# An antibody Fv at the surface of a CoA-binding domain

The starting design is an antibody Fv that sits across a loop-rich face of its target, a bacterial CoA-binding domain-containing protein. Every structure and binding outcome described here is a computational prediction, with nothing measured.

Target: MTNMRYLFEPQSIAVIGASYDTAKIGYKVLENIVLSSYLHKVYPINPRGGEILGLQVFKTLEDINEPIDLAFIVIPAKLVFDAVKRCAEKGVKIALIITSGFSEVGNI

Starting design: VH: QVQLQQSGAELVKPGASVKLSCKASGYTFTNYNIYWVKQRPGQGLEWIGEIDTKDGDTNFNEKFKSKATLTVDKSSSTAYMQLSSLTSEDSAVYYCTRQYRGMYWGQGTLVTVSA VL: DIQMTQSPASLSVSVGETVTITCRASENIDYGLAWYQQKQGKSPQLLVYAASKLADGVPSRFSGSGSGTQYSLKINSLQSEDFGSYYCQHSYGKGTTFGGGTKLEIK

In silico complex, binder last:
Amino acid sequence: MTNMRYLFEPQSIAVIGASYDTAKIGYKVLENIVLSSYLHKVYPINPRGGEILGLQVFKTLEDINEPIDLAFIVIPAKLVFDAVKRCAEKGVKIALIITSGFSEVGNI
Amino acid sequence: QVQLQQSGAELVKPGASVKLSCKASGYTFTNYNIYWVKQRPGQGLEWIGEIDTKDGDTNFNEKFKSKATLTVDKSSSTAYMQLSSLTSEDSAVYYCTRQYRGMYWGQGTLVTVSA
Amino acid sequence: DIQMTQSPASLSVSVGETVTITCRASENIDYGLAWYQQKQGKSPQLLVYAASKLADGVPSRFSGSGSGTQYSLKINSLQSEDFGSYYCQHSYGKGTTFGGGTKLEIK
Repeated sequence: MTNMRYLFEPQSIAVIGASYDTAKIGYKVLENIVLSSYLHKVYPINPRGGEILGLQVFKTLEDINEPIDLAFIVIPAKLVFDAVKRCAEKGVKIALIITSGFSEVGNI
Repeated sequence: QVQLQQSGAELVKPGASVKLSCKASGYTFTNYNIYWVKQRPGQGLEWIGEIDTKDGDTNFNEKFKSKATLTVDKSSSTAYMQLSSLTSEDSAVYYCTRQYRGMYWGQGTLVTVSA
Repeated sequence: DIQMTQSPASLSVSVGETVTITCRASENIDYGLAWYQQKQGKSPQLLVYAASKLADGVPSRFSGSGSGTQYSLKINSLQSEDFGSYYCQHSYGKGTTFGGGTKLEIK
């Protein structure tokens, strides 16, 4: 099994940092996946739970008792390392990190 | 086959309580929340609330917060709704449904409140 | 709470006609909308989620569209099994609200 399959043909996608706020990138990433031609399981993750776009929002990555091929990590940069570690412990095949802005652009 | 099997019809007196059940099969019960929905005769659907089947956390329509109590029994894969202080306004069919995409509904339980 | 205003309340049509049912949200729900069909004496069944995605097994004569506060369900070439009640539901944020319903009857 190659890493290219998990990236281009994932059988499941998690969105860590899914957002209820339609202006936030966590919502936009989820919206793009749901409105695309993607046919497989989509797992939004946010500690608040609830529902976004007809999908149950899972409170933690560990609450998902199914394999996860691809994870989008859409959370503040200081939290990313822990999220990557938890993805690895869960057996997630590929993680894509999307930072919602570049505050360091003005501070570098 | 995913199924949500609800308990049978209830005839109860005003002021009493009733506990309705929703037994899930064909999937991992703790993976998905359970919604509860009310439908009075000739009327539309009303969302009552939901329960997280893993940790028991609940979220309610404000209208039903003091009327309904939601619980689960993970060992039997069963969700419960208790309705308290029953009045004629509580006479309805009550549905349970599995949250993820709302695809699976129980058959409904008729509750009739009659003096 | 987000209010869902559904119209028409009832509609009398013939087999083979095209039907459009509308649902207006009191605030932007940005595709967070589902459509259900309910036949007399039966449980509701999901037709559409995320405004436009058909549920598994739903015939292609059903289609959903819309954005923001305005959404529609369209049924092309109505079949006899399509008569019944239809409900929209928002699935945006915490909590949910159903529309008032549309009863679709045989003319």

Numbering is sequential along each chain. Antibody residues are marked VH or VL, and unmarked residues belong to the target.

At the centre, VH Tyr35 and VH Gln99 hydrogen-bond to Glu51, while the VH backbone bonds to Gly54 and Gln56. On one flank, CDR-H2 aspartates form salt bridges with Lys59. On the other, CDR-L1 lies against Tyr27 and Glu31. Each step mutates the parent sequence, meaning the best design so far, and is compared with it.

## CDR-H3 and the light-chain loops

VH Tyr100 touches Leu55 and bonds to the Val42 backbone. VL Asp30 rests on Thr22 and Tyr27 near the like-charged Glu31, and VL Gly93 pairs backbones with Glu51. What happens with VH Tyr100His, VL Asp30Arg and VL Gly93Arg?

The result is a predicted gain, and this becomes the parent sequence. VH His100 keeps Leu55 and bonds to the Gln56 backbone, VL Arg30 forms a salt bridge with Glu31, and VL Arg93 reaches Tyr20 and the like-charged Arg48. Relieving repulsion at Glu31 may help, but no mutation is tested alone.

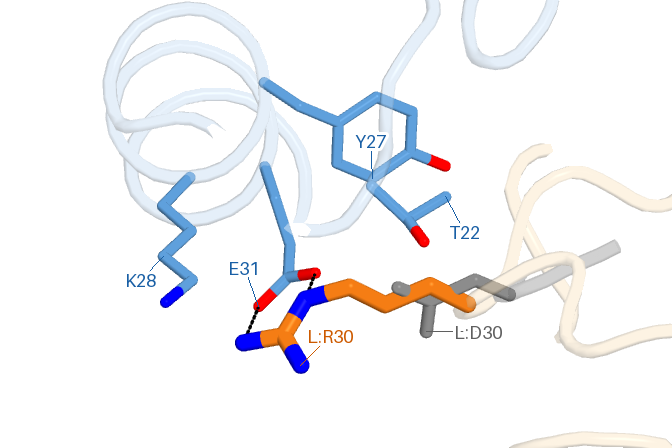
VL Asp30Arg is shown with the old side chain gray, the new one orange, and target Thr22, Tyr27, Lys28 and Glu31 blue. The close-ups each come from a single predicted structure, whose polar contacts are dashed; the text counts only contacts that most of the models share.

VH Tyr32 leans on Phe58, VH Arg101 contacts Gly54 and Leu55, and VL Arg30 pairs with Glu31. How do VH Tyr32Arg, VH Arg101Thr and VL Arg30Lys fare?

They are predicted to impair binding severely. The Fv has no reliable placement, so contacts cannot identify the cause.

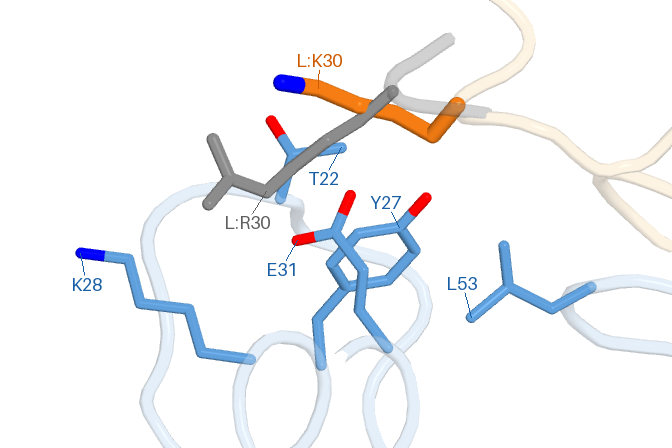
VL Arg30Lys appears beside target Tyr27, Lys28 and Glu31.

VH Lys54 forms a salt bridge with Asp63, VH His100 meets Leu55 and Gln56, and VL Arg93 meets Tyr20. What if VH Lys54Tyr accompanies the reversions VH His100Tyr and VL Arg93Gly?

A large predicted loss follows, with no dependable binding geometry. Removing the charge beside Asp63 could contribute, as could either reversion.

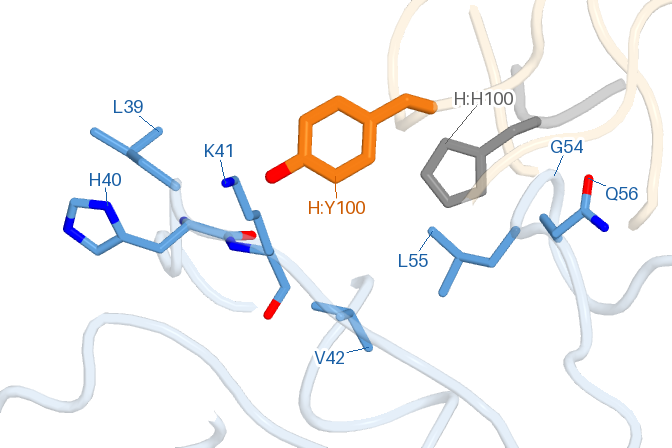
VH His100Tyr is drawn with target Val42, Leu55 and Gln56.

## CDR-H2 and the CDR1 loops

VH Asp55 forms a salt bridge with Lys59. What does VH Asp55Arg do alone?

It is computed to be strongly unfavorable, and the complex becomes uncertain. Arginine probably turns attraction to Lys59 into repulsion.

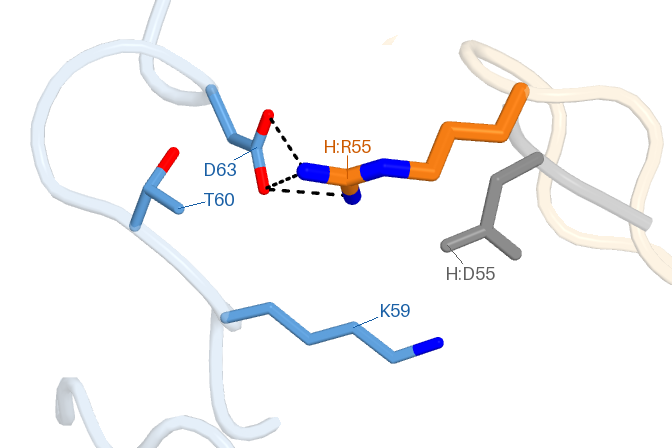
VH Asp55Arg is shown near target Lys59, Thr60 and Asp63.

VH Asn31 bonds to Asn65 and, through its backbone, to Gln56. The VL Ile29 backbone bonds to Tyr27, VL Arg30 pairs with Glu31, and VL Tyr31 covers Glu31 and Leu35. Where do VH Asn31Leu, VL Ile29Val, VL Arg30Ser and VL Tyr31Gly lead?

This step is predicted to improve binding and supplies the new parent sequence. VH Leu31 nestles against Tyr43, Phe58, Ile64 and Glu66, keeping its backbone bond. VL Ser30 bonds to Tyr20 and Tyr27, while VL Val29 and VL Gly31 make little contact. Elsewhere, VH Thr28 gains a bond to Glu66, and the Lys59 salt bridges disappear, so they seem dispensable here. Covering the hydrophobic patch is a plausible benefit, though the VL mutations may share the credit.

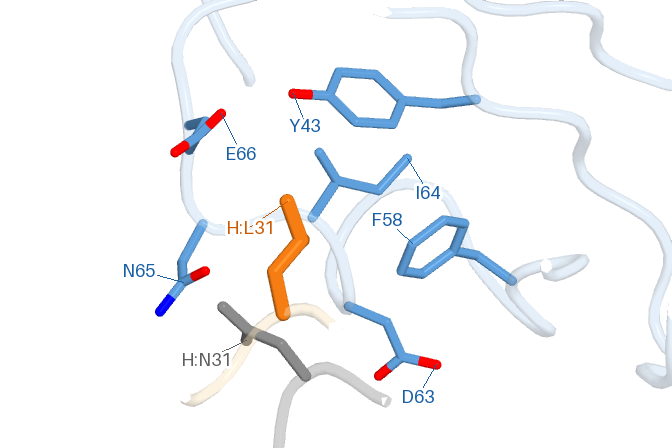
VH Asn31Leu appears with target Tyr43, Phe58, Ile64 and Glu66.

With VH Leu31 against Tyr43, Phe58 and Ile64, what should we expect from VH Leu31Asp?

It is predicted to be highly damaging. The backbone bond to Gln56 survives, but the hydrophobic contacts vanish and a negative charge lands near Glu66. Both effects probably matter.

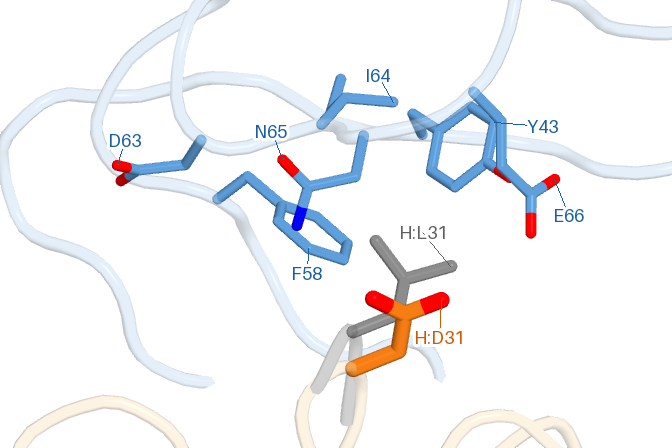
VH Leu31Asp is drawn beside target Tyr43, Phe58, Ile64 and Glu66.

## The Glu51 loop and its surroundings

VL Ser91 only grazes Glu51. How does VL Ser91Leu do?

The predicted loss is large, and no trustworthy arrangement emerges. There may be too little room for a bulky side chain beside this loop.

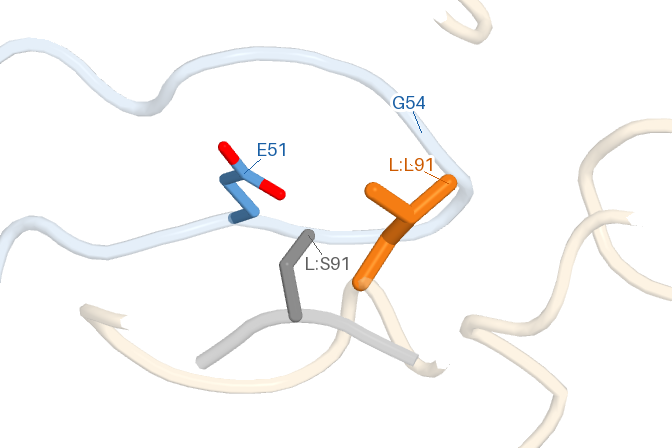
VL Ser91Leu is laid onto the earlier design's pose beside target Glu51 and Gly54.

VH Tyr35 bonds to Glu51, VH Lys54 touches Asp63, and VH Gly102 brushes Gly54. VL Lys53 lies along Leu35 and bonds to the Ser36 backbone. What comes of VH Tyr35Thr, VH Lys54Arg, VH Gly102Glu and VL Lys53Ala?

Together they are computed to be very unfavorable, leaving the Fv's position unresolved. Lost hydrogen bonds and an added acid near the Glu51 loop are possible causes.

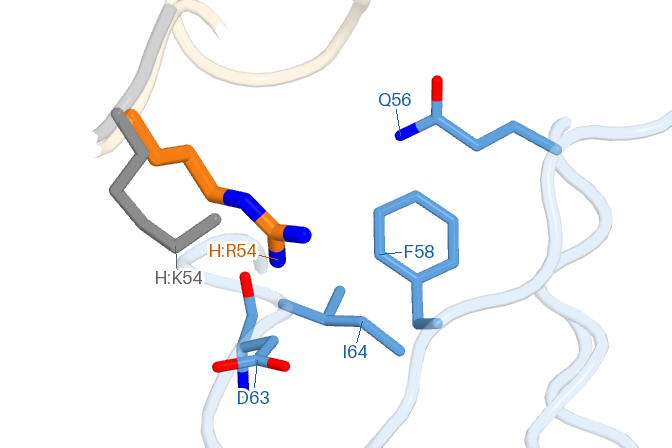
VH Lys54Arg is overlaid on the earlier design's pose near target Phe58 and Asp63.

VH Gln99 both touches and hydrogen-bonds to Glu51. What is the effect of VH Gln99Met?

It is predicted to be advantageous and joins the parent sequence. Methionine gives up the hydrogen bond and fits against Glu51 and Gly54. With VH Tyr35 still bonding to that glutamate, nonpolar contact may be worth more than another polar partner.

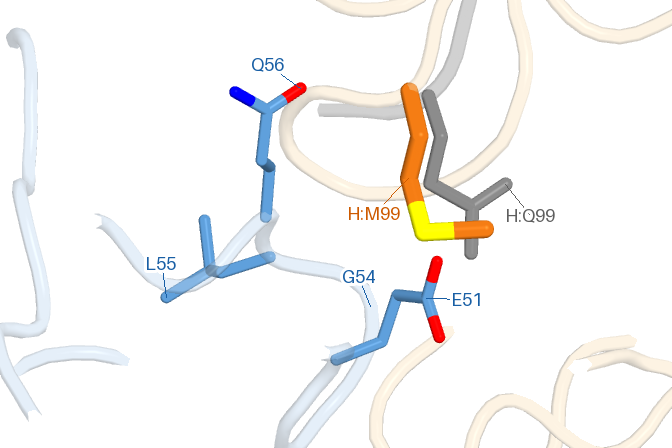
VH Gln99Met is shown with target Glu51, Gly54, Leu55 and Gln56.

VL Lys53 still spans Leu35 to reach the Ser36 backbone. What about VL Lys53Thr?

This is a predicted loss. Threonine only skims Val34 and Leu35, apparently too short to reach Ser36. A restored salt bridge between VH Asp57 and Lys59 does not compensate.

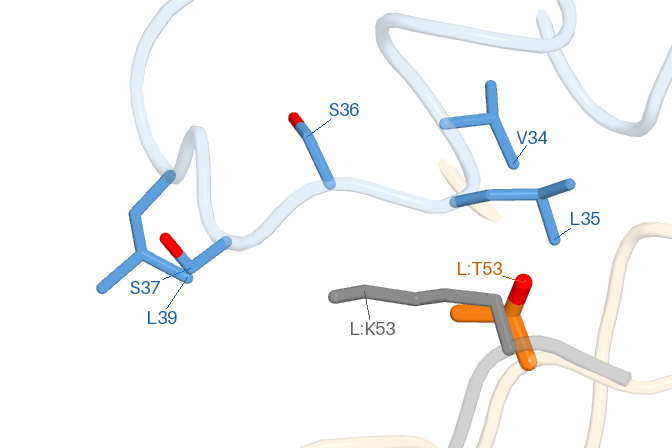
VL Lys53Thr appears beside target Val34, Leu35 and Ser36.

Several contacts are faint: VH Thr30 with Asn65, VL Gly32 with Leu53, and VL Lys94 and VL Gly95 with Glu51. What do VH Thr30Val, VL Gly32Ile, VL Lys94Ser and VL Gly95Phe bring?

They are predicted to impair binding greatly, and the modelled complex is unreliable. Replacing the glycines may crowd the interface or distort the VL loops.

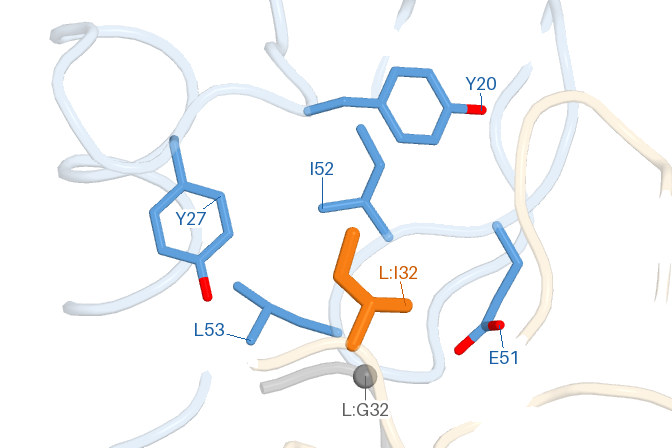
VL Gly32Ile is drawn with target Tyr27, Glu51 and Leu53.

## CDR-H3 and its neighbours

VH Leu31 covers the Phe58 patch, VH Met99 meets Glu51 and Gly54, VH His100 now touches Lys41, and VL Ser91 bonds to the Gly54 backbone. How do VH Leu31Asp, VH Met99Ser, VH His100Tyr and VL Ser91Tyr combine?

The set is predicted to be severely damaging, with no settled placement. That fits the earlier results for aspartate at VH 31 and bulk at VL 91, although the effects cannot be separated.

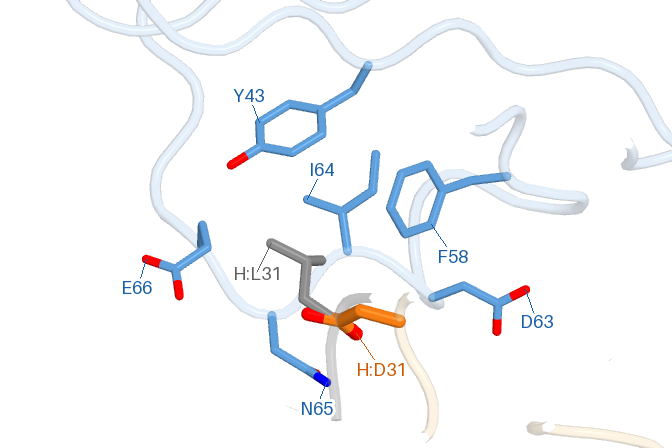
VH Leu31Asp is shown among target Tyr43, Phe58 and Ile64.

VH Arg101 touches Leu39 and bonds to the backbones of Tyr38, His40 and Gly54. VH Thr30 grazes Asn65, and VH His100 rests on Lys41. What follows from VH Thr30Asn, VH His100Tyr and VH Arg101Phe?

The step is computed to be unfavorable. VH Asn30 finds no steady partner, VH Tyr100 bonds to the Val42 backbone, and VH Phe101 lies against Val42 and Leu55. The new contacts may not repay the arginine's lost hydrogen bonds.

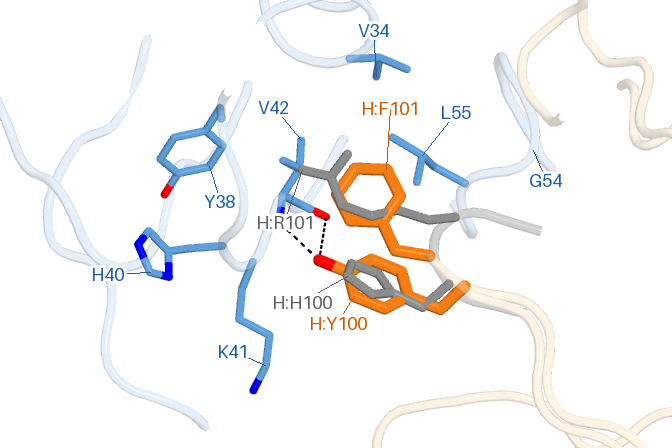
VH Arg101Phe and VH His100Tyr appear with target Tyr38, His40, Val42 and Leu55.

## The rim of the interface

VL Tyr92 rests against Tyr20. Does VL Tyr92His change anything?

It is predicted to be tolerated, with no clear difference, so the parent sequence stays. Histidine keeps the Tyr20 contact, suggesting that either ring serves.

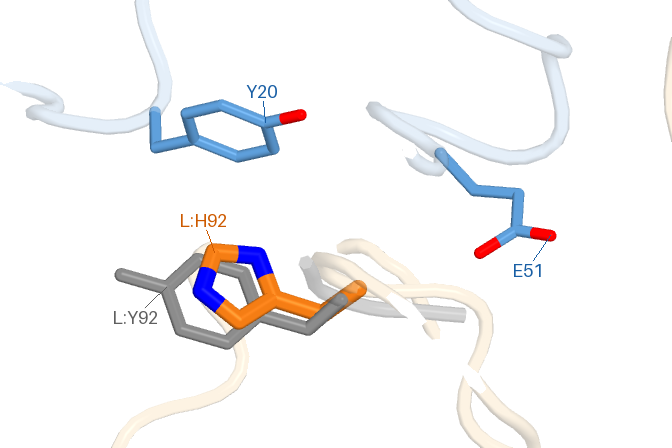
VL Tyr92His is drawn beside target Tyr20 and Glu51.

VH Thr28 bonds to Glu66, VH Leu31 covers the Phe58 patch, and VH Met99 touches Glu51 and Gly54. What of VH Thr28Arg, VH Leu31Met and VH Met99Leu?

The predicted effect is about neutral, and they are not carried forward. VH Arg28 forms a salt bridge with Glu66, VH Met31 extends to Asn65 and Glu66, and VH Leu99 adds Leu55 and Gln56. The contacts do not explain why no gain follows.

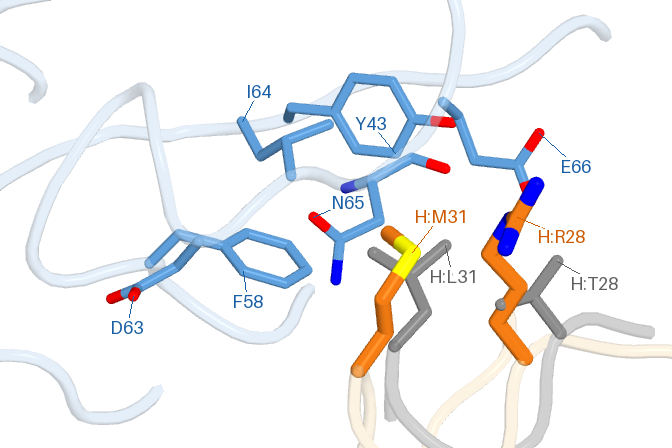
VH Leu31Met and VH Thr28Arg are shown with target Phe58, Asn65 and Glu66.

VH Gly102 pairs backbones with Gly54, VL Lys53 holds Leu35 and Ser36, and VL Arg93 contacts Tyr20 and the Glu51 backbone. How do VH Gly102Thr, VL Lys53Asn and VL Arg93Asn fare?

They are predicted to impair binding. VH Thr102 merely brushes Glu51, VL Asn53 shifts to Val34, and VL Asn93 bonds to Arg48. Giving up the original bonds to the target backbone is a likely cost.

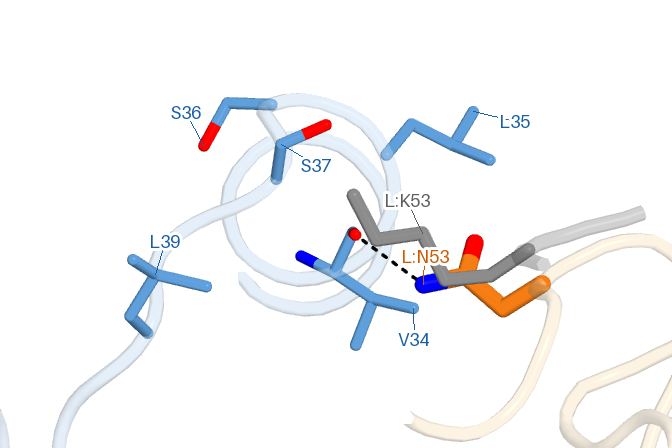
VL Lys53Asn appears near target Val34, Leu35 and Ser36.

## The whole interface

The best design carries VH Asn31Leu, Gln99Met and Tyr100His, with VL Ile29Val, Asp30Ser, Tyr31Gly and Gly93Arg. Its interface is confidently modelled, and its predicted gain over the start is large.

Final design: VH: QVQLQQSGAELVKPGASVKLSCKASGYTFTLYNIYWVKQRPGQGLEWIGEIDTKDGDTNFNEKFKSKATLTVDKSSSTAYMQLSSLTSEDSAVYYCTRMHRGMYWGQGTLVTVSA VL: DIQMTQSPASLSVSVGETVTITCRASENVSGGLAWYQQKQGKSPQLLVYAASKLADGVPSRFSGSGSGTQYSLKINSLQSEDFGSYYCQHSYRKGTTFGGGTKLEIK

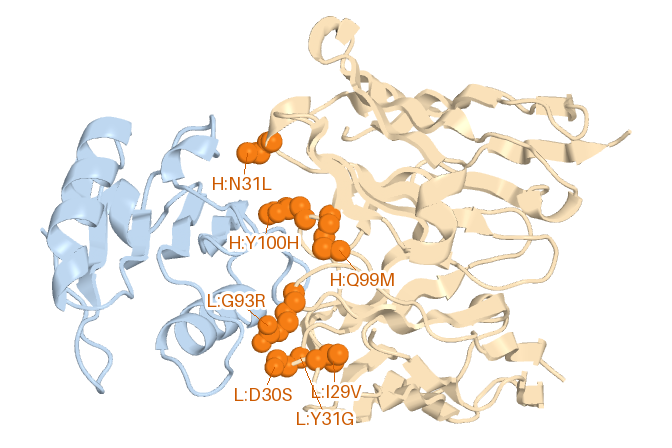
The final complex shows the target pale blue and the binder pale orange, with side chains that differ from the start as orange spheres.

The predictions favor a hydrophobic side chain at VH 31, over Tyr43, Phe58 and Ile64, and another at VH 99, against Glu51 and Gly54. Leucine and methionine both appear suitable. Around these, the favored design bonds VH Tyr35 to Glu51 and uses the long side chains of VL Lys53 and VH Arg101 to reach the target backbone. It stays small at VL Ser91 and VH Gly102, and offers Tyr20 a ring at VL 92. Support for VH Tyr35, His100, Arg101 and Gly102 is less direct, since these change only alongside other residues.

The predictions disfavor an acid at VH 31, arginine at VH 55 near Lys59, bulk at VL 91 and shorter side chains at VL 53. Added contacts alone do not ensure a predicted gain, and a faint contact need not mean there is room to fill.